Scientist: The target is a SnoaL-like domain-containing protein from leotiomyceta: MASTSPSAVLRQRIEATVKSFLATFEDGSIQNDASIINRDVTDDCKRYILPAPLRQAFGLPDDFFFDNAKFEEAFAKDIGVLKFRNNILSDLVIDTEARRAAITAIAEVHEKTGEVYLSESAWFLYFNEDGSKVEKVTEFCDKDAIVRMAQASA

The starting design is a 94-residue minibinder: SKEEKLDKKIKKVIKKLEKEIEKVEKKGEFKDDDEFEIGKLLVALRSLIKERADVSGKPEKALEEIEKKWAGKPEAKIARKILKELKKIYEKIK

Modelled complex:
């Protein structure tokens, strides 16, 4: 029996949710449907961004977070001028007791000009009780990539 | 040319910023949606001017300090001051 304990079942569920959540950037981009970005999150999910210098560059307060509507709106603007491809995941760590996961992701960002660059992030995710949805996100961003994306979508 | 493309984009972003800041000034308050949108446009403008300065061979140290000038909650008057400063830098280096 591959799963004889609740923690093994929860680990498998969380791993599937992490992969589905991080696939939303490419899936939403390919389908040109920004609502896909929120398919794997709870209704009250809070998405935080790091590092602090990135928030400071945008003039955002220390406790800033995107709710689902704000993130979908931002994503809609991004996919109007950018495409996200080939998100390579590595170094997944799952803590089933705390219902948390951490993972590294490297995605290609494709501009209309034909230019392609990498956006590298560390993701810290928190899950609901059965591990089926993400309820809190902290994305530690590549500031240079985010500024470049803002330049393209402005 | 690269200069012409950058100048066109810079002028476009400046126009968007003027409109967004004017909307906030008329409302008399700064909502969460305005925070991110104006912040994004100001970040984009700074980045474009930095790139333009590099193409001109006229690096400008003042651009490095711009981000420090609006830490915390953005206000329309702070956004307006930053926009004015960025426009002055742009005219100096283009």
């Amino acid at each position: 029996m591959a799963s004889t304990s609740p923690s093994a079942v929860l680990r498998q569920r969380i791993e599937a949710t992490v992969k589905s959540f991080l696939a939303t950037f490419e899936d939403g981009s390919i389908q040109n449907d920004a609502s896909i970005i929120n398919r794997d999150v709870t209704d009250d999910c809070k998405r935080y961004i790091l590092p602090a210098p990135l928030r400071q560059a945008f003039g955002l307060p220390d406790d800033f977070f995107f709710d689902n509507a704000k993130f979908e709106e931002a994503f809609a603007k991004d996919i109007g001028v950018l495409k996200f491809r080939n998100n390579i995941l590595s170094d997944l760590v799952i803590d089933t007791e705390a219902r948390r996961a951490a993972i590294t992701a490297i995605a290609e960002v494709h501009e209309k000009t034909g230019e392609v660059y990498l956006s590298e992030s560390a993701w810290f995710l928190y899950f609901n009780e059965d591990g089926s949805k993400v309820e809190k996100v902290t994305e530690f961003c590549d500031k240079d990539a985010i500024v470049r994306m803002a330049q393209a979508s402005a | 040319s690269k200069e012409e493309k950058l100048d066109k984009k810079i002028k476009k972003v400046i126009k968007k910023l003027e409109k967004e800041i004017e909307k906030v000034e008329k409302k008399g308050e700064f909502k969460d949606d305005d925070e991110f949108e104006i912040g994004k446009l100001l970040v984009a403008l700074r980045s474009l001017i930095k790139e333009r300065a590099d193409v001109s061979g006229k690096p400008e140290k003042a651009l490095e300090e711009i981000e420090k000038k609006w830490a915390g909650k953005p206000e329309a008057k702070i956004a307006r001051k930053i926009l004015k400063e960025l426009k002055k830098i742009y005219e100096k280096i283009k």

Where do they meet?

Colleague: Binder helix 2 lies across the target's F58 and F66, between charged K70, E73 and K77 and the terminal stretch from V147 to A154. Helix 1 reaches target A154, and helix 3 meets target Q56 to G59. None of these binders has been made or assayed, so all structures and binding effects are predictions.

Scientist: What do the binder changes E35K and F36R do?

Colleague: E35 skims the target loop around P61, and F36 rests on target F58 and F66. The mutant scores level with the start, which remains the running best. K35 makes little contact, while R36 lies against target L60, F64 and F66, its long chain perhaps substituting for the ring.

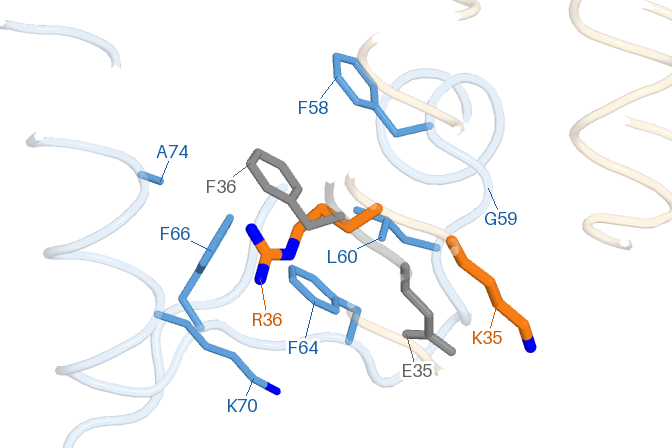
F36R and E35K near target F58, F64 and F66, with old side chains gray, new ones orange and target residues blue. Dashes in these pictures mark polar contacts in a single prediction; the text follows the consensus of the predictions, so the two can differ.

Scientist: And F36Y with L48T?

Colleague: F36 sits on those two phenylalanines, and L48 against target Q151. The pair is predicted to improve binding and is kept. Y36 adds target A74, and T48 hydrogen-bonds to Q151, whose backbone binder K9 now reaches. Either change could be responsible.

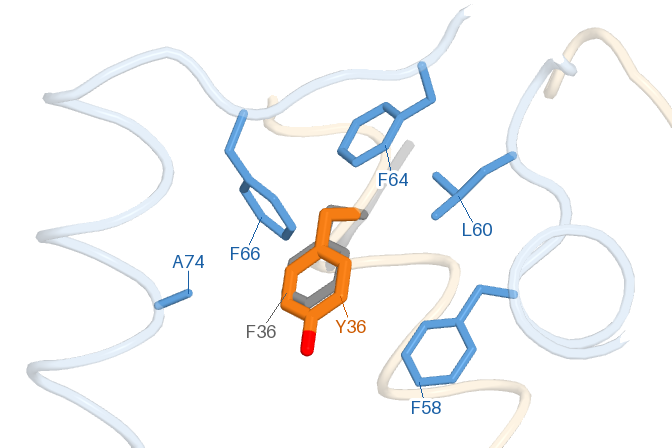
F36Y beside target F58, F66 and A74.

Scientist: What about K9I and G72A?

Colleague: K9 hydrogen-bonds to the backbone of target Q151 and A154, while loop residue G72 grazes target G59 to P61. The predicted loss is large. Neither replacement holds a contact. The missing bonds may matter, or the loop may need glycine's flexibility.

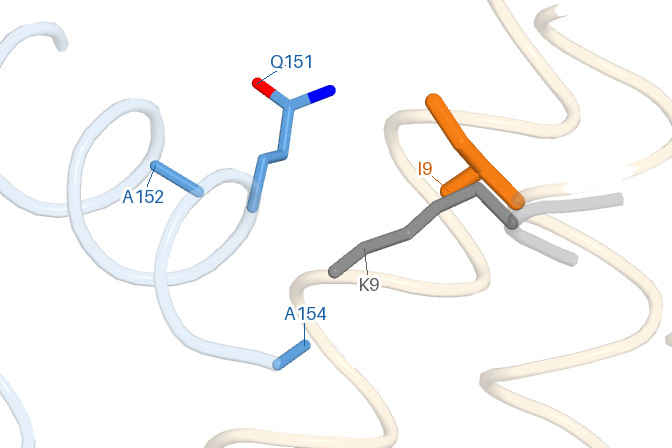
K9I near target Q151, A152 and A154.

Scientist: How does K9L fare with K40I?

Colleague: K9 makes those backbone bonds, and K40 lies on target F58 and A150 while hydrogen-bonding to S153. This mutant scores far below the running best. It has no reliable pose, so blaming the loss of hydrogen-bond donors is only a guess.

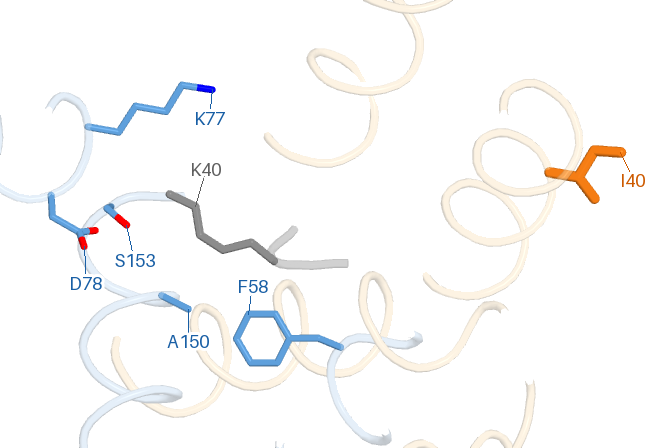
K40I laid onto the earlier design's pose, near target F58, A150 and S153.

Scientist: Suppose K40H comes with T48L.

Colleague: K40 bonds to target S153, and T48 to target Q151. These changes are predicted to boost binding, giving a new running best. H40 keeps the S153 bond, adds one to the target's A150 backbone and touches A154, while L48 leans on Q151 again. Histidine may fit this helix end better, though its effect isn't isolated.

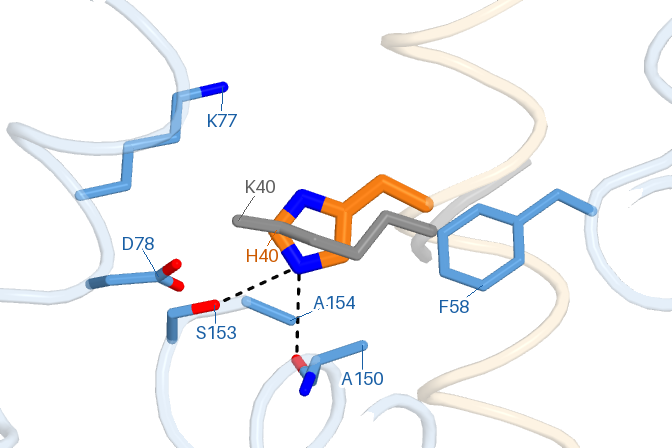
K40H beside target A150, S153 and A154.

Scientist: What happens with V43Y and K73I?

Colleague: V43 nestles among target A57, F58 and V147, and loop residue K73 brushes target G59. By the model, this mutant is far less likely to bind. No dependable placement emerges, but tyrosine may be too large for valine's space.

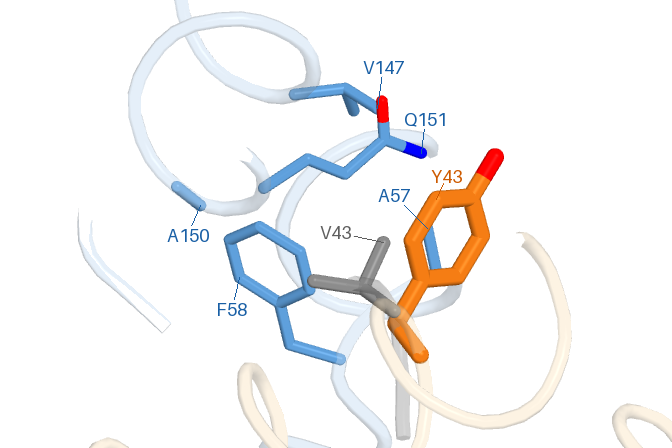
V43Y among target A57, F58 and V147.

Scientist: And R46F with K73L?

Colleague: R46, in helix 2, has no lasting target contact, and K73 has only that brush with G59. The pair is predicted to impair binding. Neither new residue engages the target, and binder E67 slips off target A57. The contacts offer no clear explanation.

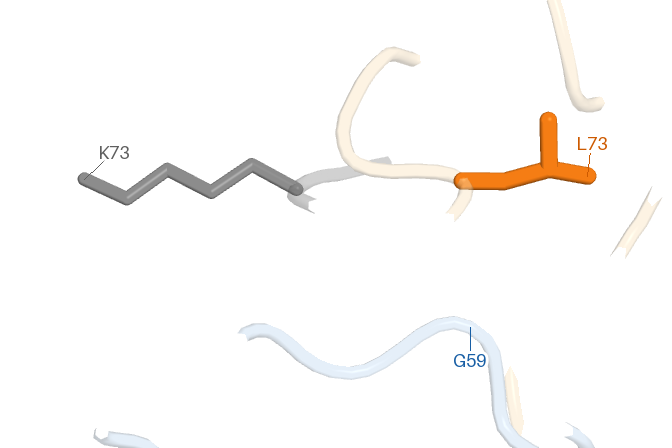
K73L near target G59, with the old binder laid onto the new pose.

Scientist: What of D33S, E35R and E37D, early in helix 2?

Colleague: D33 touches target K70, E35 touches target P61, and E37 forms a salt bridge with target K77 near E73. The result is a predicted gain, and all three are carried forward. S33 hydrogen-bonds to K70, D37 bridges to K70 instead, and R35 makes only glancing contact. Binder D32 also settles on target P61 and F64. Less negative charge may suit a surface bearing D63 and E73.

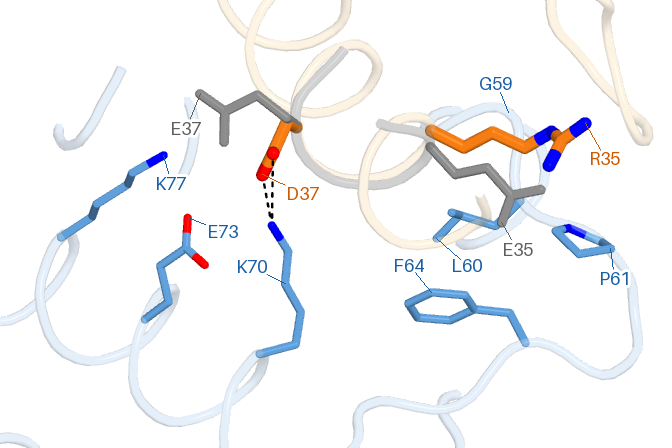
E35R and E37D near target P61, K70, E73 and K77.

Scientist: How about Y36W with A44M?

Colleague: Y36 now contacts target F58, L60, F64, F66, K70 and A74, while A44 grazes target A150, Q151 and A154. The mutant scores far below the running best, with no trustworthy pose. Both changes add bulk, so either could keep helix 2 from seating as before.

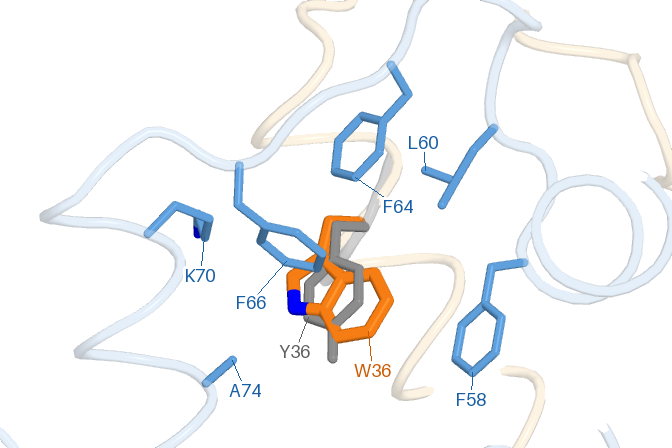
Y36W among target F58, L60, F64 and F66.

Scientist: And A44Y with W70Y?

Colleague: A44 sits by the target's terminus, and W70, in helix 3, covers target F58 and G59 and hydrogen-bonds to the F58 backbone. The changes are predicted to diminish binding sharply. The pose is uncertain, but tyrosine might crowd position 44 or fail to reproduce tryptophan's fit.

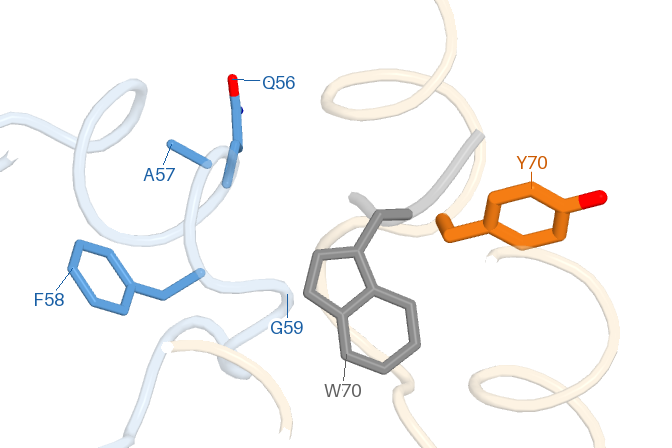
W70Y beside target Q56, A57, F58 and G59.

Scientist: What do Y36F and H40R give?

Colleague: Y36 occupies the target's aromatic patch, and H40 bonds to target A150 and S153. They give a predicted loss. F36 keeps the same neighbors. R40 retains S153 and gains a salt bridge with target D78, but leaves A150 and approaches positive K77. That trade may be unfavorable, or tyrosine's hydroxyl may matter.

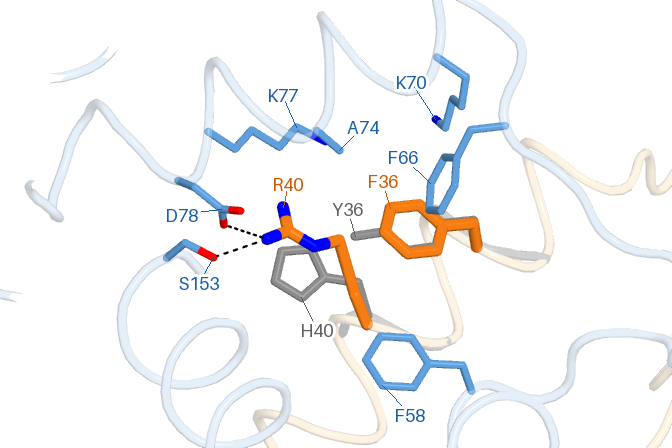
Y36F and H40R near target F58, F66, K77, D78 and S153.

Scientist: What if A44K accompanies W70K?

Colleague: A44 has only faint contacts, whereas W70 spreads over target F58 and G59. The mutant is much less likely to bind, by the model. The lysines bond to the target backbone, position 44 at A154 and position 70 at A57, but the ring's packing disappears and binder K16 loses A154. The new bonds apparently cannot compensate.

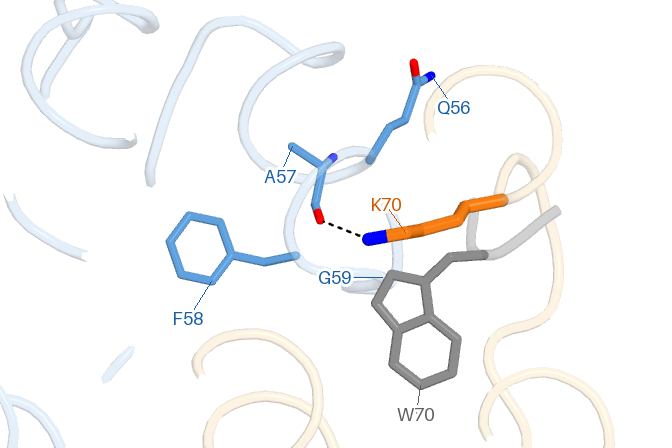
W70K near target A57, F58 and G59.

Scientist: And L41M with S47Q?

Colleague: L41 rests on target A154, and S47 hydrogen-bonds to target Q151. This scores below the running best. M41 hardly reaches A154, and Q47 lies against target V147 and Q151 without the bond. The original side chains probably match the spacing better.

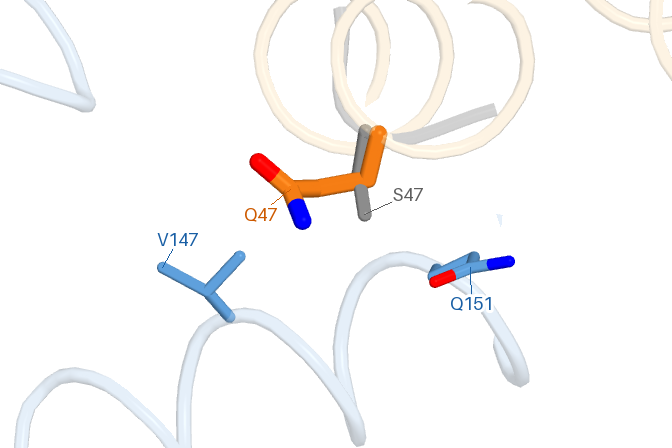
S47Q beside target V147 and Q151.

Scientist: How do K9F and D37Y fare?

Colleague: K9 bonds to the target's Q151 backbone, and D37 pairs with target K70. A large loss is predicted. F9 only skims the target's terminus, and Y37 leans on target K77. Each ring gives up a polar interaction, which plausibly costs more than its packing returns.

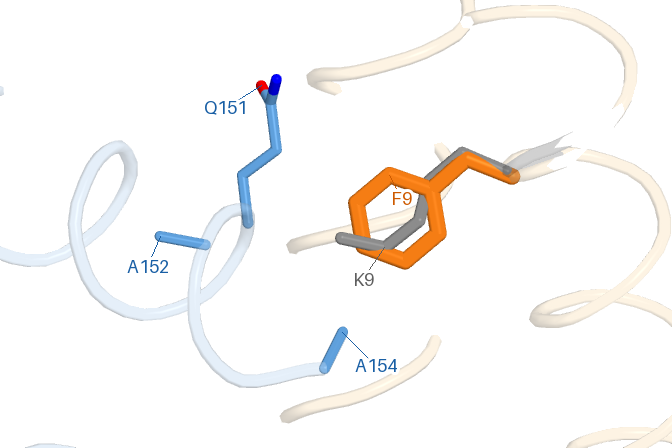
K9F near target Q151, A152 and A154.

Scientist: What about V13P and A71Y?

Colleague: V13 grazes target A154, and loop residue A71 touches target Q56. The pair is predicted to diminish binding. P13 stays marginal, Y71 adds target A57, and binder K73 loses target P61. Proline lacks a backbone hydrogen-bond donor and may destabilize helix 1, though tyrosine could also disturb the loop.

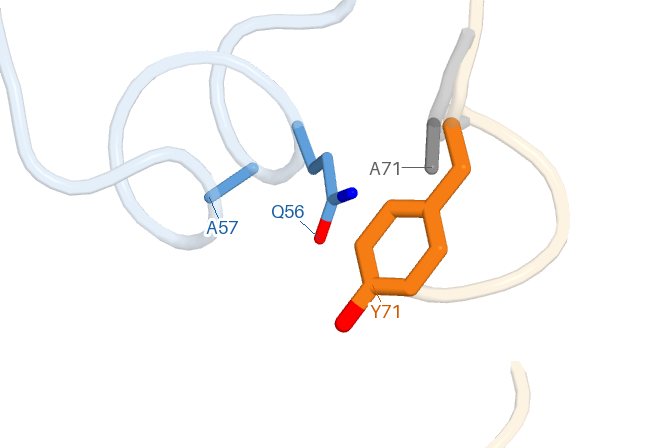
A71Y beside target Q56 and A57.

Scientist: And D32I, D37Y and L41K together?

Colleague: D32 lies on target P61 and F64 near D63, D37 bridges to target K70, and L41 touches target A154. They are predicted to impair binding severely. I32 keeps its packing and Y37 hydrogen-bonds to target E73, but binder positions 33 and 37 both release K70. K41 sits near target K77, so repulsion may add to the cost.

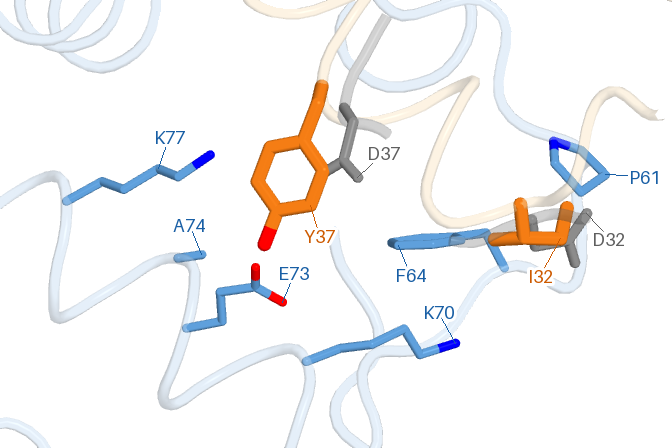
D32I and D37Y near target P61, F64, K70, E73 and K77.

Scientist: What follows from L48K, W70V and A71Q?

Colleague: L48 contacts target Q151, W70 target F58 and G59, and A71 target Q56. The mutant scores far below the running best. K48 adds a bond to the Q151 backbone and Q71 keeps Q56, but V70 reaches only G59. Losing F58 is a likely cause, although W70 is never changed alone.

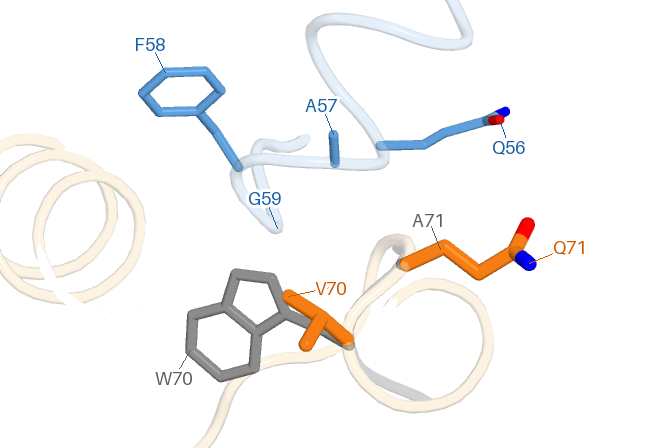
W70V and A71Q beside target Q56, A57, F58 and G59.

Scientist: And G39F with L41D?

Colleague: G39 lightly touches target F58, and L41 lies against target A154. By the model, the mutant is less likely to bind. F39 gains packing on target F58 and G59, but D41 scarcely meets A154 and binder K16 loses it. Aspartate may be unwelcome near the target's terminal carboxylate.

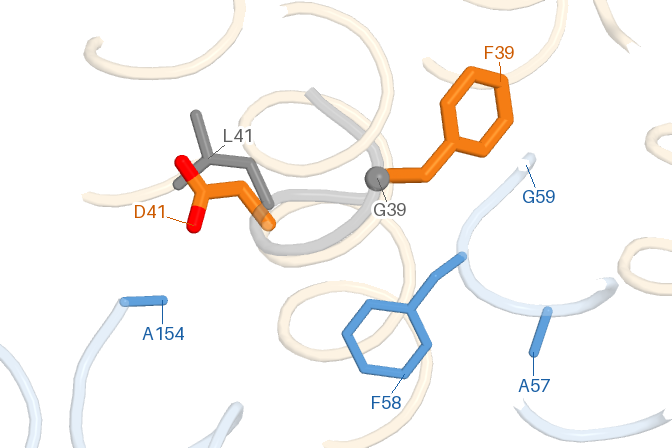
G39F and L41D near target F58, G59 and A154.

Scientist: Which design comes out best overall?

Colleague: The one carrying D33S, E35R, F36Y, E37D and K40H, with L48 restored. It scores far above the start, and its predicted interface is confident: SKEEKLDKKIKKVIKKLEKEIEKVEKKGEFKDSDRYDIGHLLVALRSLIKERADVSGKPEKALEEIEKKWAGKPEAKIARKILKELKKIYEKIK

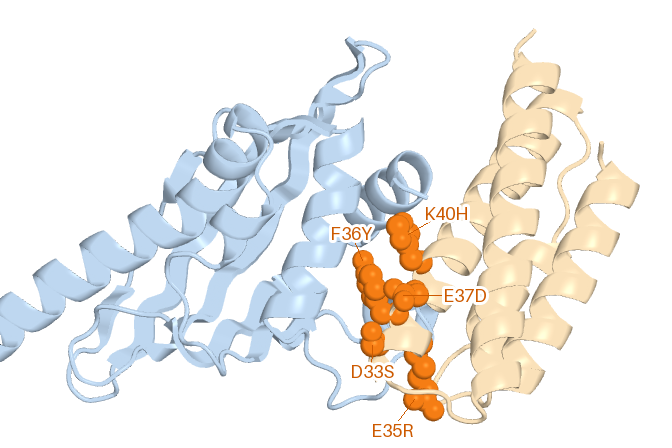
The whole final complex, with the target pale blue, the binder pale orange and side chains that differ from the start as orange spheres.

Scientist: So what does this target want from a binder?

Colleague: The changes come in groups, so individual roles are inferred. The predictions favor a closely fitted hydrophobic center around target F58: tyrosine at binder position 36, compact valine at 43, and tryptophan at 70 for both packing and a backbone bond. On one flank, they favor short polar residues, binder S33 and D37, facing target K70. Along the target's terminal stretch, they favor hydrogen bonds from binder K9, K16, H40, S47 and E51, with leucines at 41 and 48 for packing.

They argue against larger side chains at binder positions 36, 43 and 44, hydrophobic replacements for K9 or K73, charge at 41, tyrosine at 37, proline in helix 1, and new contacts bought by giving up those with target F58, K70 or A154.